The target is the head vertex assembly chaperone from unclassified Straboviridae.

Target sequence: MTDKISKDQEIIKQAMSNVIQEMLIMLPDNTSHLVYILSLDMTSKGLKVEFNTLSEDRRDELAVHVEKCIMAQLEEITPKPKGIKKWLKLF

Starting nanobody, numbered sequentially along its chain: EVQLVESGGGLVQAGDSLRLSCTASGRTSSIAAAAWFRQAPGKEREFVSVIYRRTGSTDYADSVRGRFSISADSAKNTVYLQMNSLKPEDTAVYYCAVRLRESGNTYYIGLPAYHWGQGTQVTVSS

A model of the two together, with the target as the first chain:
């Protein structure tokens, strides 16, 4: 790993610590579901989230929307040469 | 491991229909959702459609809503994408993908969340 990769990883870790943990997610059927982020971890395979919800039957659908919310937040707060998707590929 | 094989791609004319198939094998019991993505030359891979195993719920990209339909046959471990009223802008490599449920209510984010097929080419000429 280069020094640039280590610096980029630290930038992303800082952004992850600022993600809002409590989310109210609206699904396409106009139902609303509360989600609480328990952890957000960078792994060798990629960014990994754990969350709680009372809406267990919708958990798989909620995961997609939680991803969108996390990615939108990270996109807003990471420095830009090329955006969050390029930053995440470094991991 | 999960392995995915797509089929059904080809060359068609605008207005035609095609049906893509994706058959899963291996550790299929952990599949939470199946999806189609596509990638046109020079563009990033984009979402097309998803079906969720537990609820049967579906969703579509706005560009294909009303023209494409996703369905599943769980007895065959197969997911289909029916593509009607095809347009030249639908030309792309179509990828089947599945999201796996991991223990502890954890999920990977983005493209790493998916296990991918090798893709099937769809070409729509005017």
């Amino acid at each position: 790993m280069t020094d640039k990769i280590s610096k980029d990883q630290e930038i992303i870790k800082q952004a992850m610590s600022n993600v809002i943990q409590e989310m109210l997610i609206m699904l396409p059927d106009n139902t609303s579901h509360l989600v609480y982020i328990l952890s957000l971890d960078m792994t060798s395979k990629g960014l990994k989230v754990e969350f709680n919800t009372l809406s267990e039957d919708r958990r798989d659908e909620l995961a997609v929307h939680v991803e969108k919310c996390i990615m939108a937040q990270l996109e807003e707060i990471t420095p830009k040469p090329k955006g969050i998707k390029k930053w995440l590929k470094l991991f | 491991e999960v392995q995915l094989v797509e089929s059904g791609g080809g060359l068609v004319q605008a207005g035609d229909s095609l049906r893509l198939s994706c058959t899963a094998s291996g550790r299929t019991s952990s599949i939470a959702a199946a999806a189609w993505f596509r990638q046109a030359p020079g563009k990033e891979r984009e979402f097309v459609s998803v079906i969720y195993r537990r609820t049967g719920s579906t969703d579509y990209a706005d560009s294909v809503r009303g023209r494409f339909s996703i369905s599943a046959d769980s007895a065959k471990n197969t997911v289909y994408l029916q593509m009607n009223s095809l347009k030249p802008e639908d030309t792309a490599v179509y990828y089947c993908a599945v999201r796996l449920r991991e223990s502890g209510n954890t999920y990977y984010i983005g493209l790493p969340a998916y296990h991918w097929g090798q893709g099937t080419q769809v070409t729509v000429s005017s």

All structures and effects on binding described here are computed rather than measured, and rest on how a predictive model judges the interface.

## Variant 1: R101->T and I109->Q

Both changes fall in the binder's CDR3. R101 forms a salt bridge with target D60, while I109 pairs its backbone with target L47 and rests against target L47, V49, E67, I70 and M71. Carrying both, the nanobody is probably a far weaker binder than the starting design, which remains the template, meaning the best design so far.

No reliable pose emerges. Losing a charge pair and putting an amide in a largely hydrophobic patch could each be costly, but their effects cannot be separated.

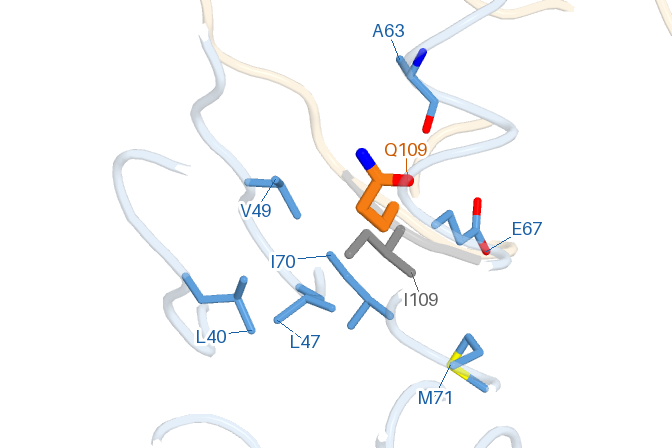
I109->Q, with the old side chain in gray, the new one in orange, and nearby target residues, including L47, V49, I70 and M71, in blue. Here and below, any dashes link polar atoms that lie close in one sampled model; the description keeps to bonds found in a majority of the models.

## Variant 2: Y114->F

This change removes the hydroxyl from a CDR3 tyrosine that has no steady target contact in the template. Under Y114->F, interaction with the target is predicted to be strongly disfavoured. The binder can no longer be placed with confidence, a result the template's contacts do not explain.

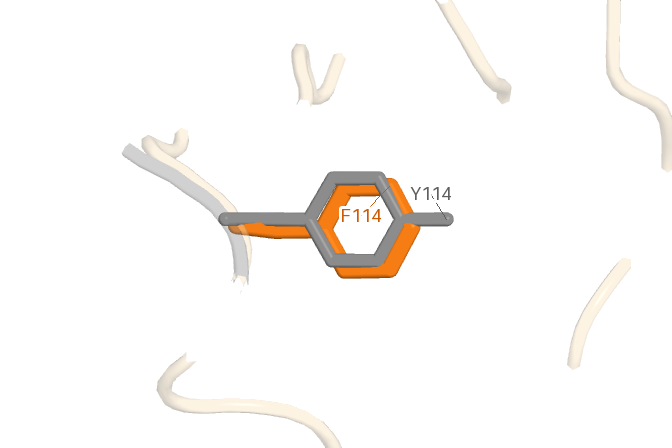
Y114->F, with no target residue near enough to be drawn.

## Variant 3: S57->R

S57, in CDR2, hydrogen-bonds to target E61. The computed consequence of S57->R for complex formation is a gain, and the variant becomes the template.

The arginine forms a salt bridge with target D29 and lies against target R58. Reaching that carboxylate with a longer side chain presumably outweighs the repulsion between the two arginines.

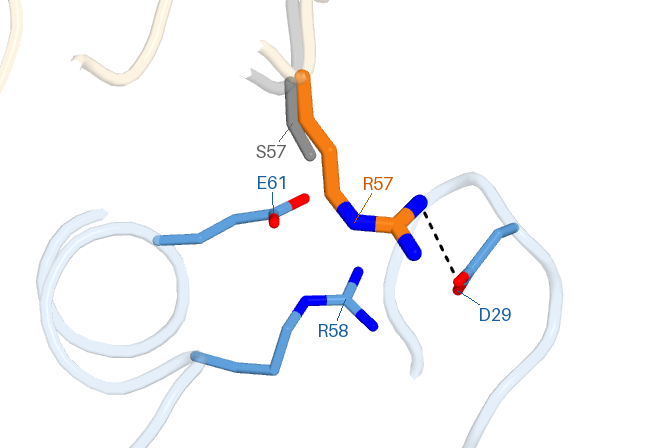
S57->R beside target D29, R58 and E61.

## Variant 4: I109->F

An aromatic ring replaces the CDR3 isoleucine that sits among target L47, V49, E67, I70 and M71. With I109->F, the nanobody is likely a poorer binder than the template.

The backbone bond to target L47 survives, but the side chain trades target L47, I70 and M71 for A63 and V66. Binder R99, N105 and Y108 also lose contacts, suggesting that the ring fits only by disturbing the loop.

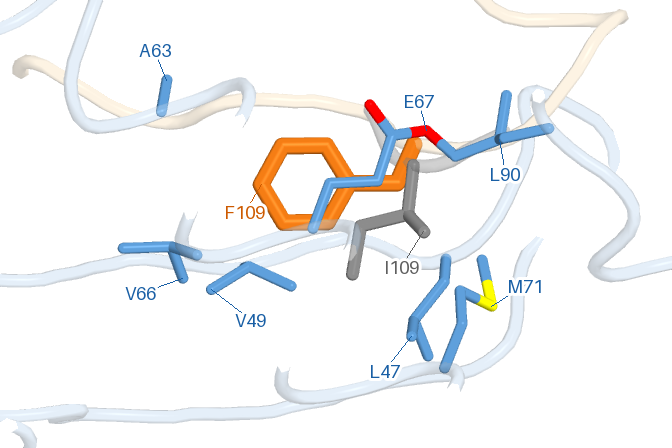
I109->F among target L47, V49, A63, V66, E67 and M71.

## Variant 5: T106->P

T106, in CDR3, lies against K48 and E50 on a target strand. T106->P likely disfavours complex formation.

The proline touches only target K48, and neighbouring binder N105 loses its backbone pairing with target F51 and its hydrogen bond to target R59. Proline's restricted backbone may suit this strand-pairing segment poorly.

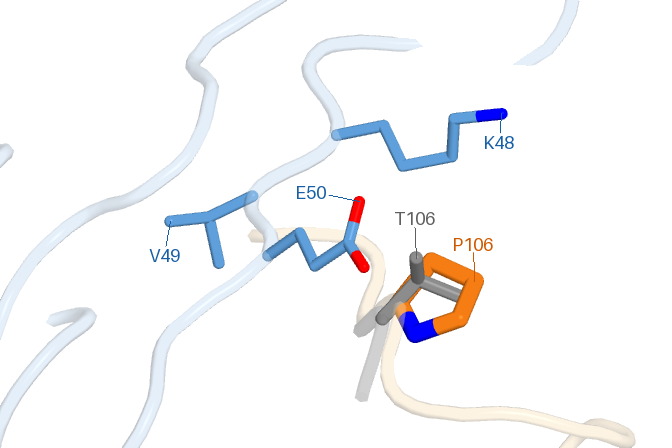
T106->P next to target K48, V49 and E50.

## Variant 6: Y108->E and I109->Q

In CDR3, Y108 covers target K45, G46 and K48, and I109 occupies the hydrophobic patch around target V49. Carrying these changes, the nanobody probably binds much more weakly than the template.

The model finds no dependable arrangement. Glutamate might complement the lysines, but it gives up aromatic surface. I109->Q also appears in variant 1, which casts suspicion on it, although neither variant isolates it.

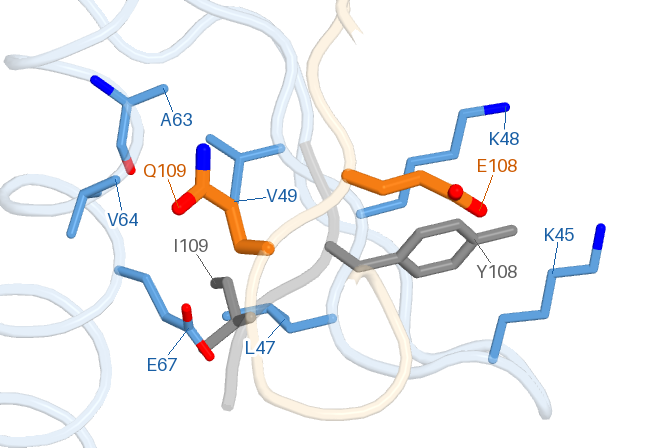
Y108->E and I109->Q near target K45, L47, K48, V49 and E67.

## Variant 7: T55->H

T55, in CDR2, only grazes target D57. Under T55->H, interaction with the target is expected to be disfavoured.

The histidine gains a hydrogen bond to the backbone of target D57, so the contacts do not account for the decline. An added hydrogen bond need not improve a design.

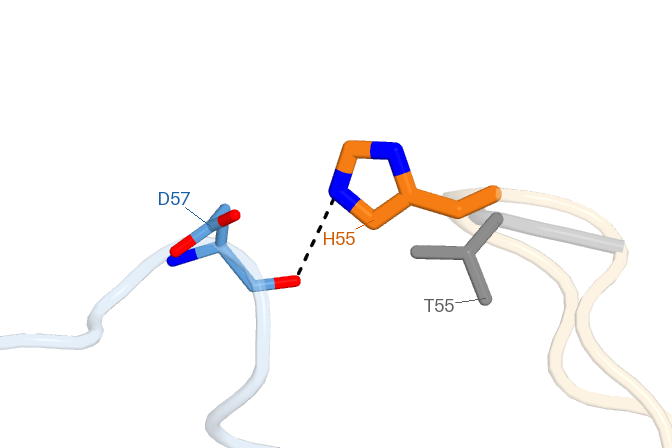
T55->H beside target D57.

## Variant 8: Y52->E

Y52, in CDR2, rests on D60, E61 and V64 of a target helix. The predicted consequence of Y52->E for complex formation is a large loss.

No convincing pose is found. Plausibly, the glutamate is repelled by the two acidic target residues and cannot cover the valine as a ring does.

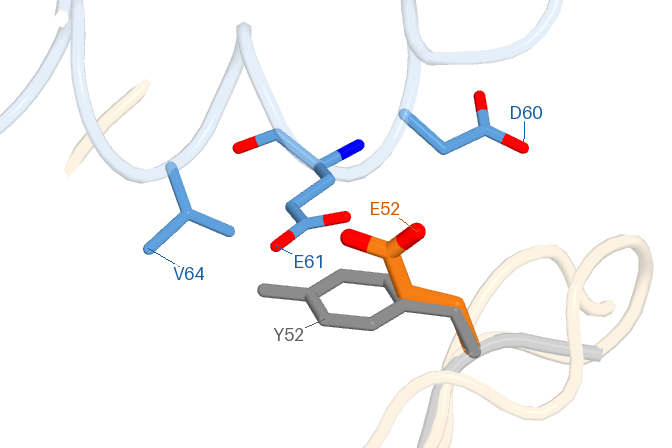
Y52->E laid onto the template's pose, with target D60, E61 and V64.

## Variant 9: Y52->H

The same tyrosine, on target D60, E61 and V64, now gives way to a smaller, more polar ring. With Y52->H, the nanobody is likely a far poorer binder than the template.

Its placement is again uncertain. Histidine is not negatively charged, so repulsion cannot explain both results at this position; the loss of a broad packing surface could.

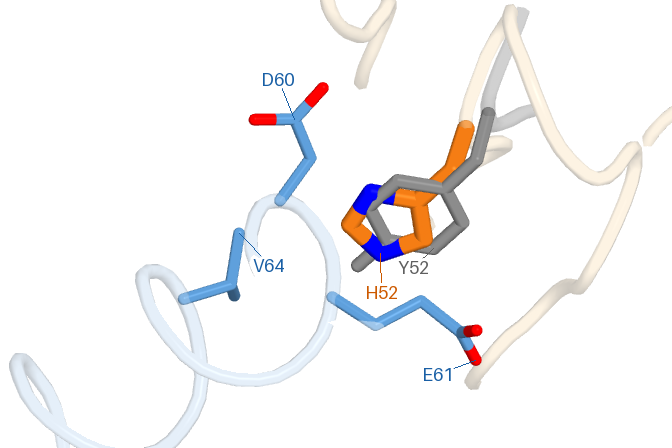
Y52->H facing target D60, E61 and V64.

## Variant 10: L111->D

In the template, L111 of CDR3 leans on target K89. L111->D likely favours complex formation, and it is carried forward alongside S57->R.

The aspartate has no persistent partner on the target, so the contacts leave the gain unexplained. It may suit a solvent-exposed position better than leucine, or attract the lysine from a distance.

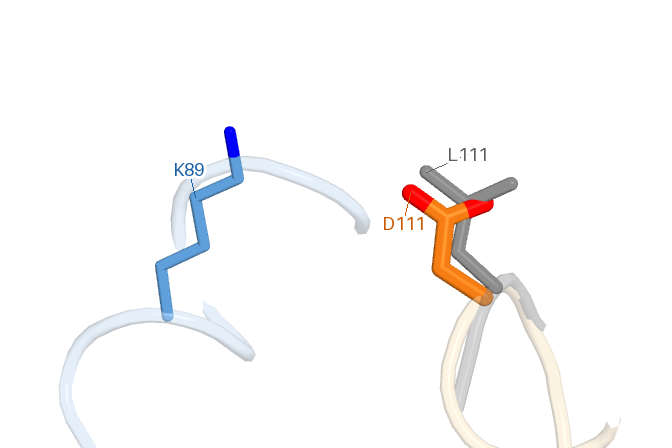
L111->D with target K89.

## Variant 11: Y52->W and S103->P

Y52 contacts target D60, E61 and V64, whereas S103, in CDR3, has no regular target contact. Carrying both changes, the nanobody is probably a stronger binder, and it becomes the new template.

The tryptophan keeps the tyrosine's partners, and the proline makes no steady contact. Binder R54 and T55 gain packing against target D57, and binder R57 against target D29, although binder N105 loses hydrogen bonds to target F51 and N52. A larger ring may seat CDR2 better, consistent with variants 8 and 9, and proline may stiffen CDR3, but neither change can be credited alone.

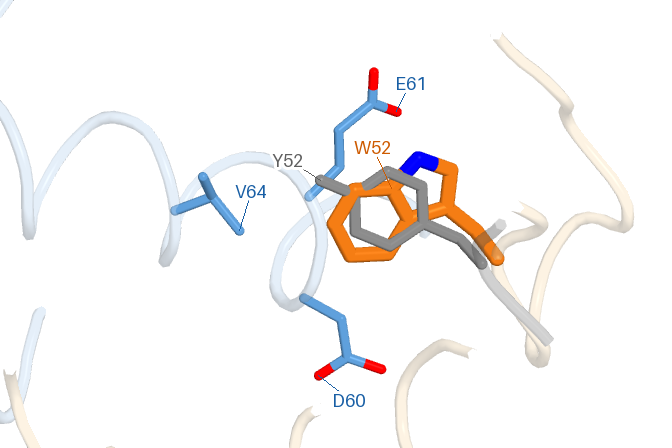
Y52->W against target D60, E61 and V64.

## Variant 12: I109->F and A113->G

I109 still contacts target L47, V49, E67, I70 and M71, while A113, further along CDR3, has no lasting target contact. Under this pair of changes, interaction is predicted to be disfavoured.

The phenylalanine gains target V66 but loses M71, and the glycine adds no contact. Binder E102 and Y108 let go of target K48 and G46, respectively. The resemblance to variant 4 suggests that any flexibility from glycine is insufficient to accommodate the ring.

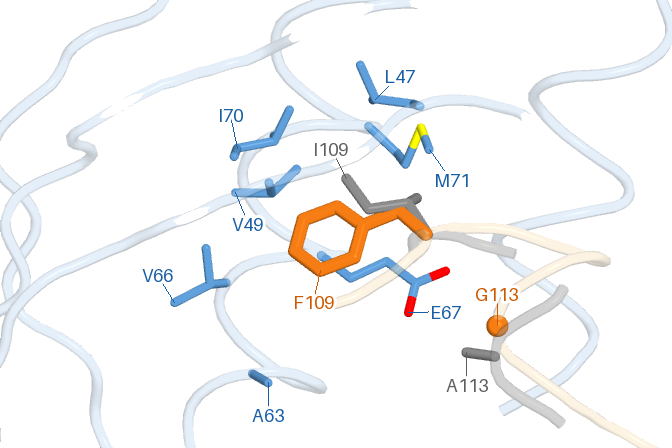
I109->F and A113->G with target L47, V49, V66, E67, I70 and M71.

## Variant 13: A33->F

A33 is a small CDR1 residue without a steady target partner. The modelled consequence of A33->F for complex formation is a loss.

The ring reaches target V64 and F91, but binder R99 loses its own contact with that valine. The added bulk seems to compete for space that CDR3 already uses.

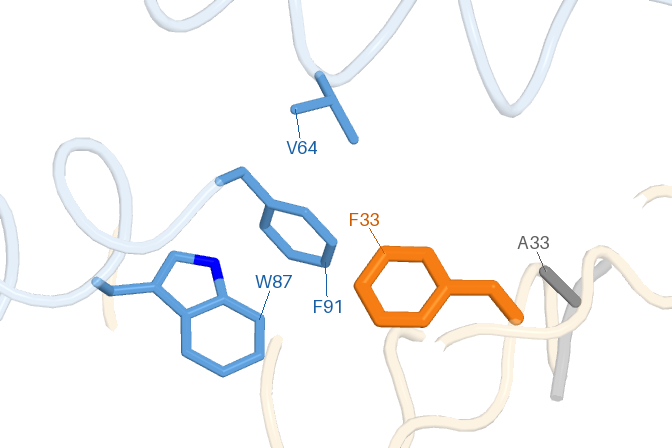
A33->F near target V64, W87 and F91.

## Variant 14: A33->F and I109->F

Phenylalanine replaces both A33, which has no steady target contact, and I109, which fills the patch between target L47 and M71. With both rings, the nanobody is likely a much poorer binder than the template.

Binder F33 touches target V64, while the side chain of F109 exchanges target L47 and M71 for A63 and V66. Binder R54, R57 and R99 all lose packing. Each change is unfavourable alone, and their costs appear to accumulate.

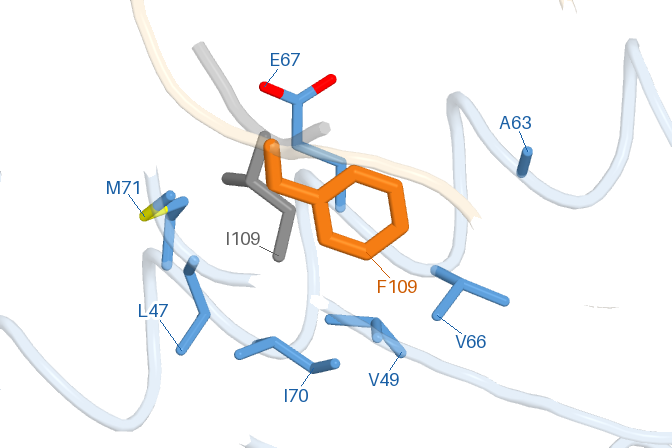
I109->F amid target L47, V49, A63, V66, E67, I70 and M71.

## Variant 15: Y114->A

In the current template, unlike the starting design, Y114 of CDR3 hydrogen-bonds to target E67. Y114->A likely disfavours complex formation by a wide margin.

The alanine has no stable target contact. Binder R99 picks up target F91, but binder E102 and Y108 lose target K48 and G46. The tyrosine may therefore brace CDR3 as well as bond to the helix, a role that could also underlie variant 2.

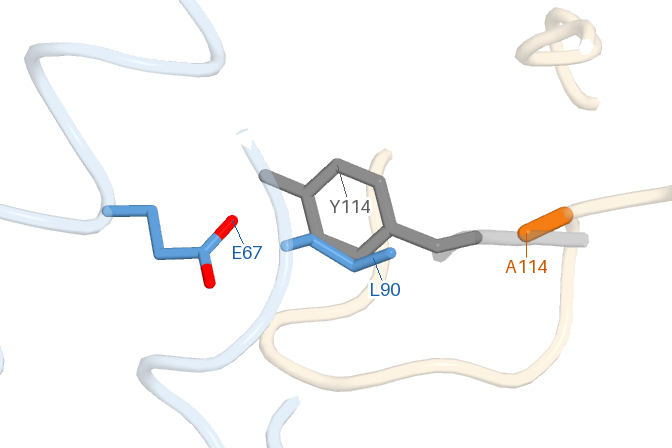
Y114->A with target E67 and L90.

## Variant 16: A33->F and Y114->F

A33, without a regular target partner, gains a ring, and Y114 loses the hydroxyl directed at target E67. Carrying both changes, the nanobody is probably a far weaker binder than the template.

The hydrogen bond disappears, and binder F33, F114 and framework F47 gather on target F91. F33 also takes over target V64 from binder R99, while binder E102 and Y107 lose packing on target K48 and D60. The decline exceeds that of A33->F alone, which, together with variant 2, suggests that the hydroxyl matters.

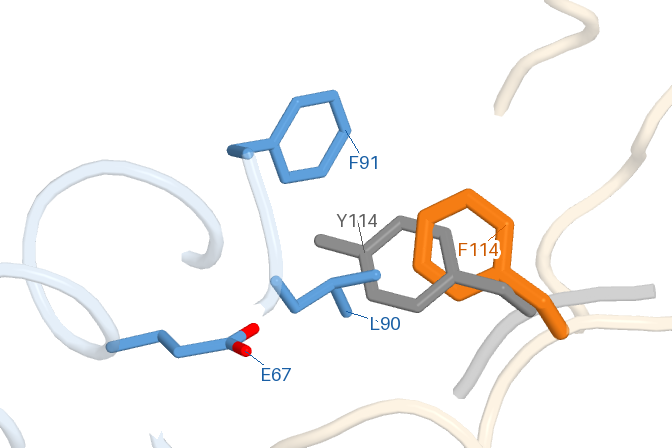
Y114->F near target E67, L90 and F91.

## The resulting design

The best design overall is variant 11, which carries Y52->W, S57->R, S103->P and L111->D. It is predicted to bind far better than the starting nanobody, with moderate confidence in the modelled interface.

Final sequence: EVQLVESGGGLVQAGDSLRLSCTASGRTSSIAAAAWFRQAPGKEREFVSVIWRRTGRTDYADSVRGRFSISADSAKNTVYLQMNSLKPEDTAVYYCAVRLREPGNTYYIGDPAYHWGQGTQVTVSS

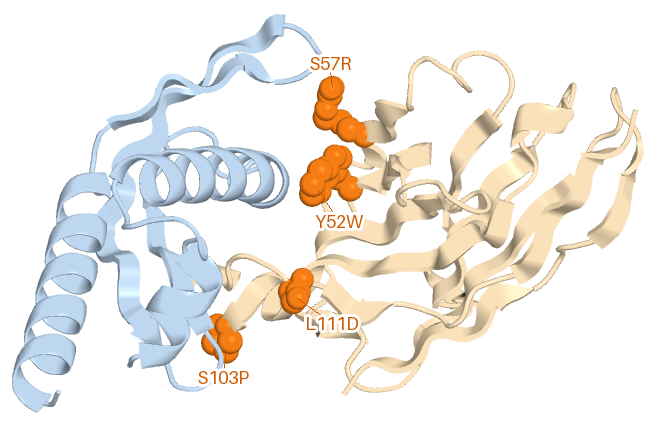
The whole final complex, with the target in pale blue, the binder in pale orange, and side chains that differ from the start as orange spheres.

The predictions favour a binder whose CDR3 runs along the target strand, with Y107 and I109 pairing their backbones with target V49 and L47. Among the residues tried, they prefer branched, aliphatic isoleucine at position 109, threonine at 106 and tyrosine, hydroxyl included, at 114. Position 111 does better with aspartate than with leucine.

On the target's acidic surface, the favoured design places arginines: binder R57 pairs with target D29 and E61, R99 with target E67, and R101 with target D60. Position 52 calls for a large aromatic side chain, tyrosine or tryptophan, over target D60, E61 and V64. The predictions argue against smaller polar or acidic residues there, phenylalanine at 33 or 109, histidine at 55, proline at 106 and, less certainly, a polar side chain at 109.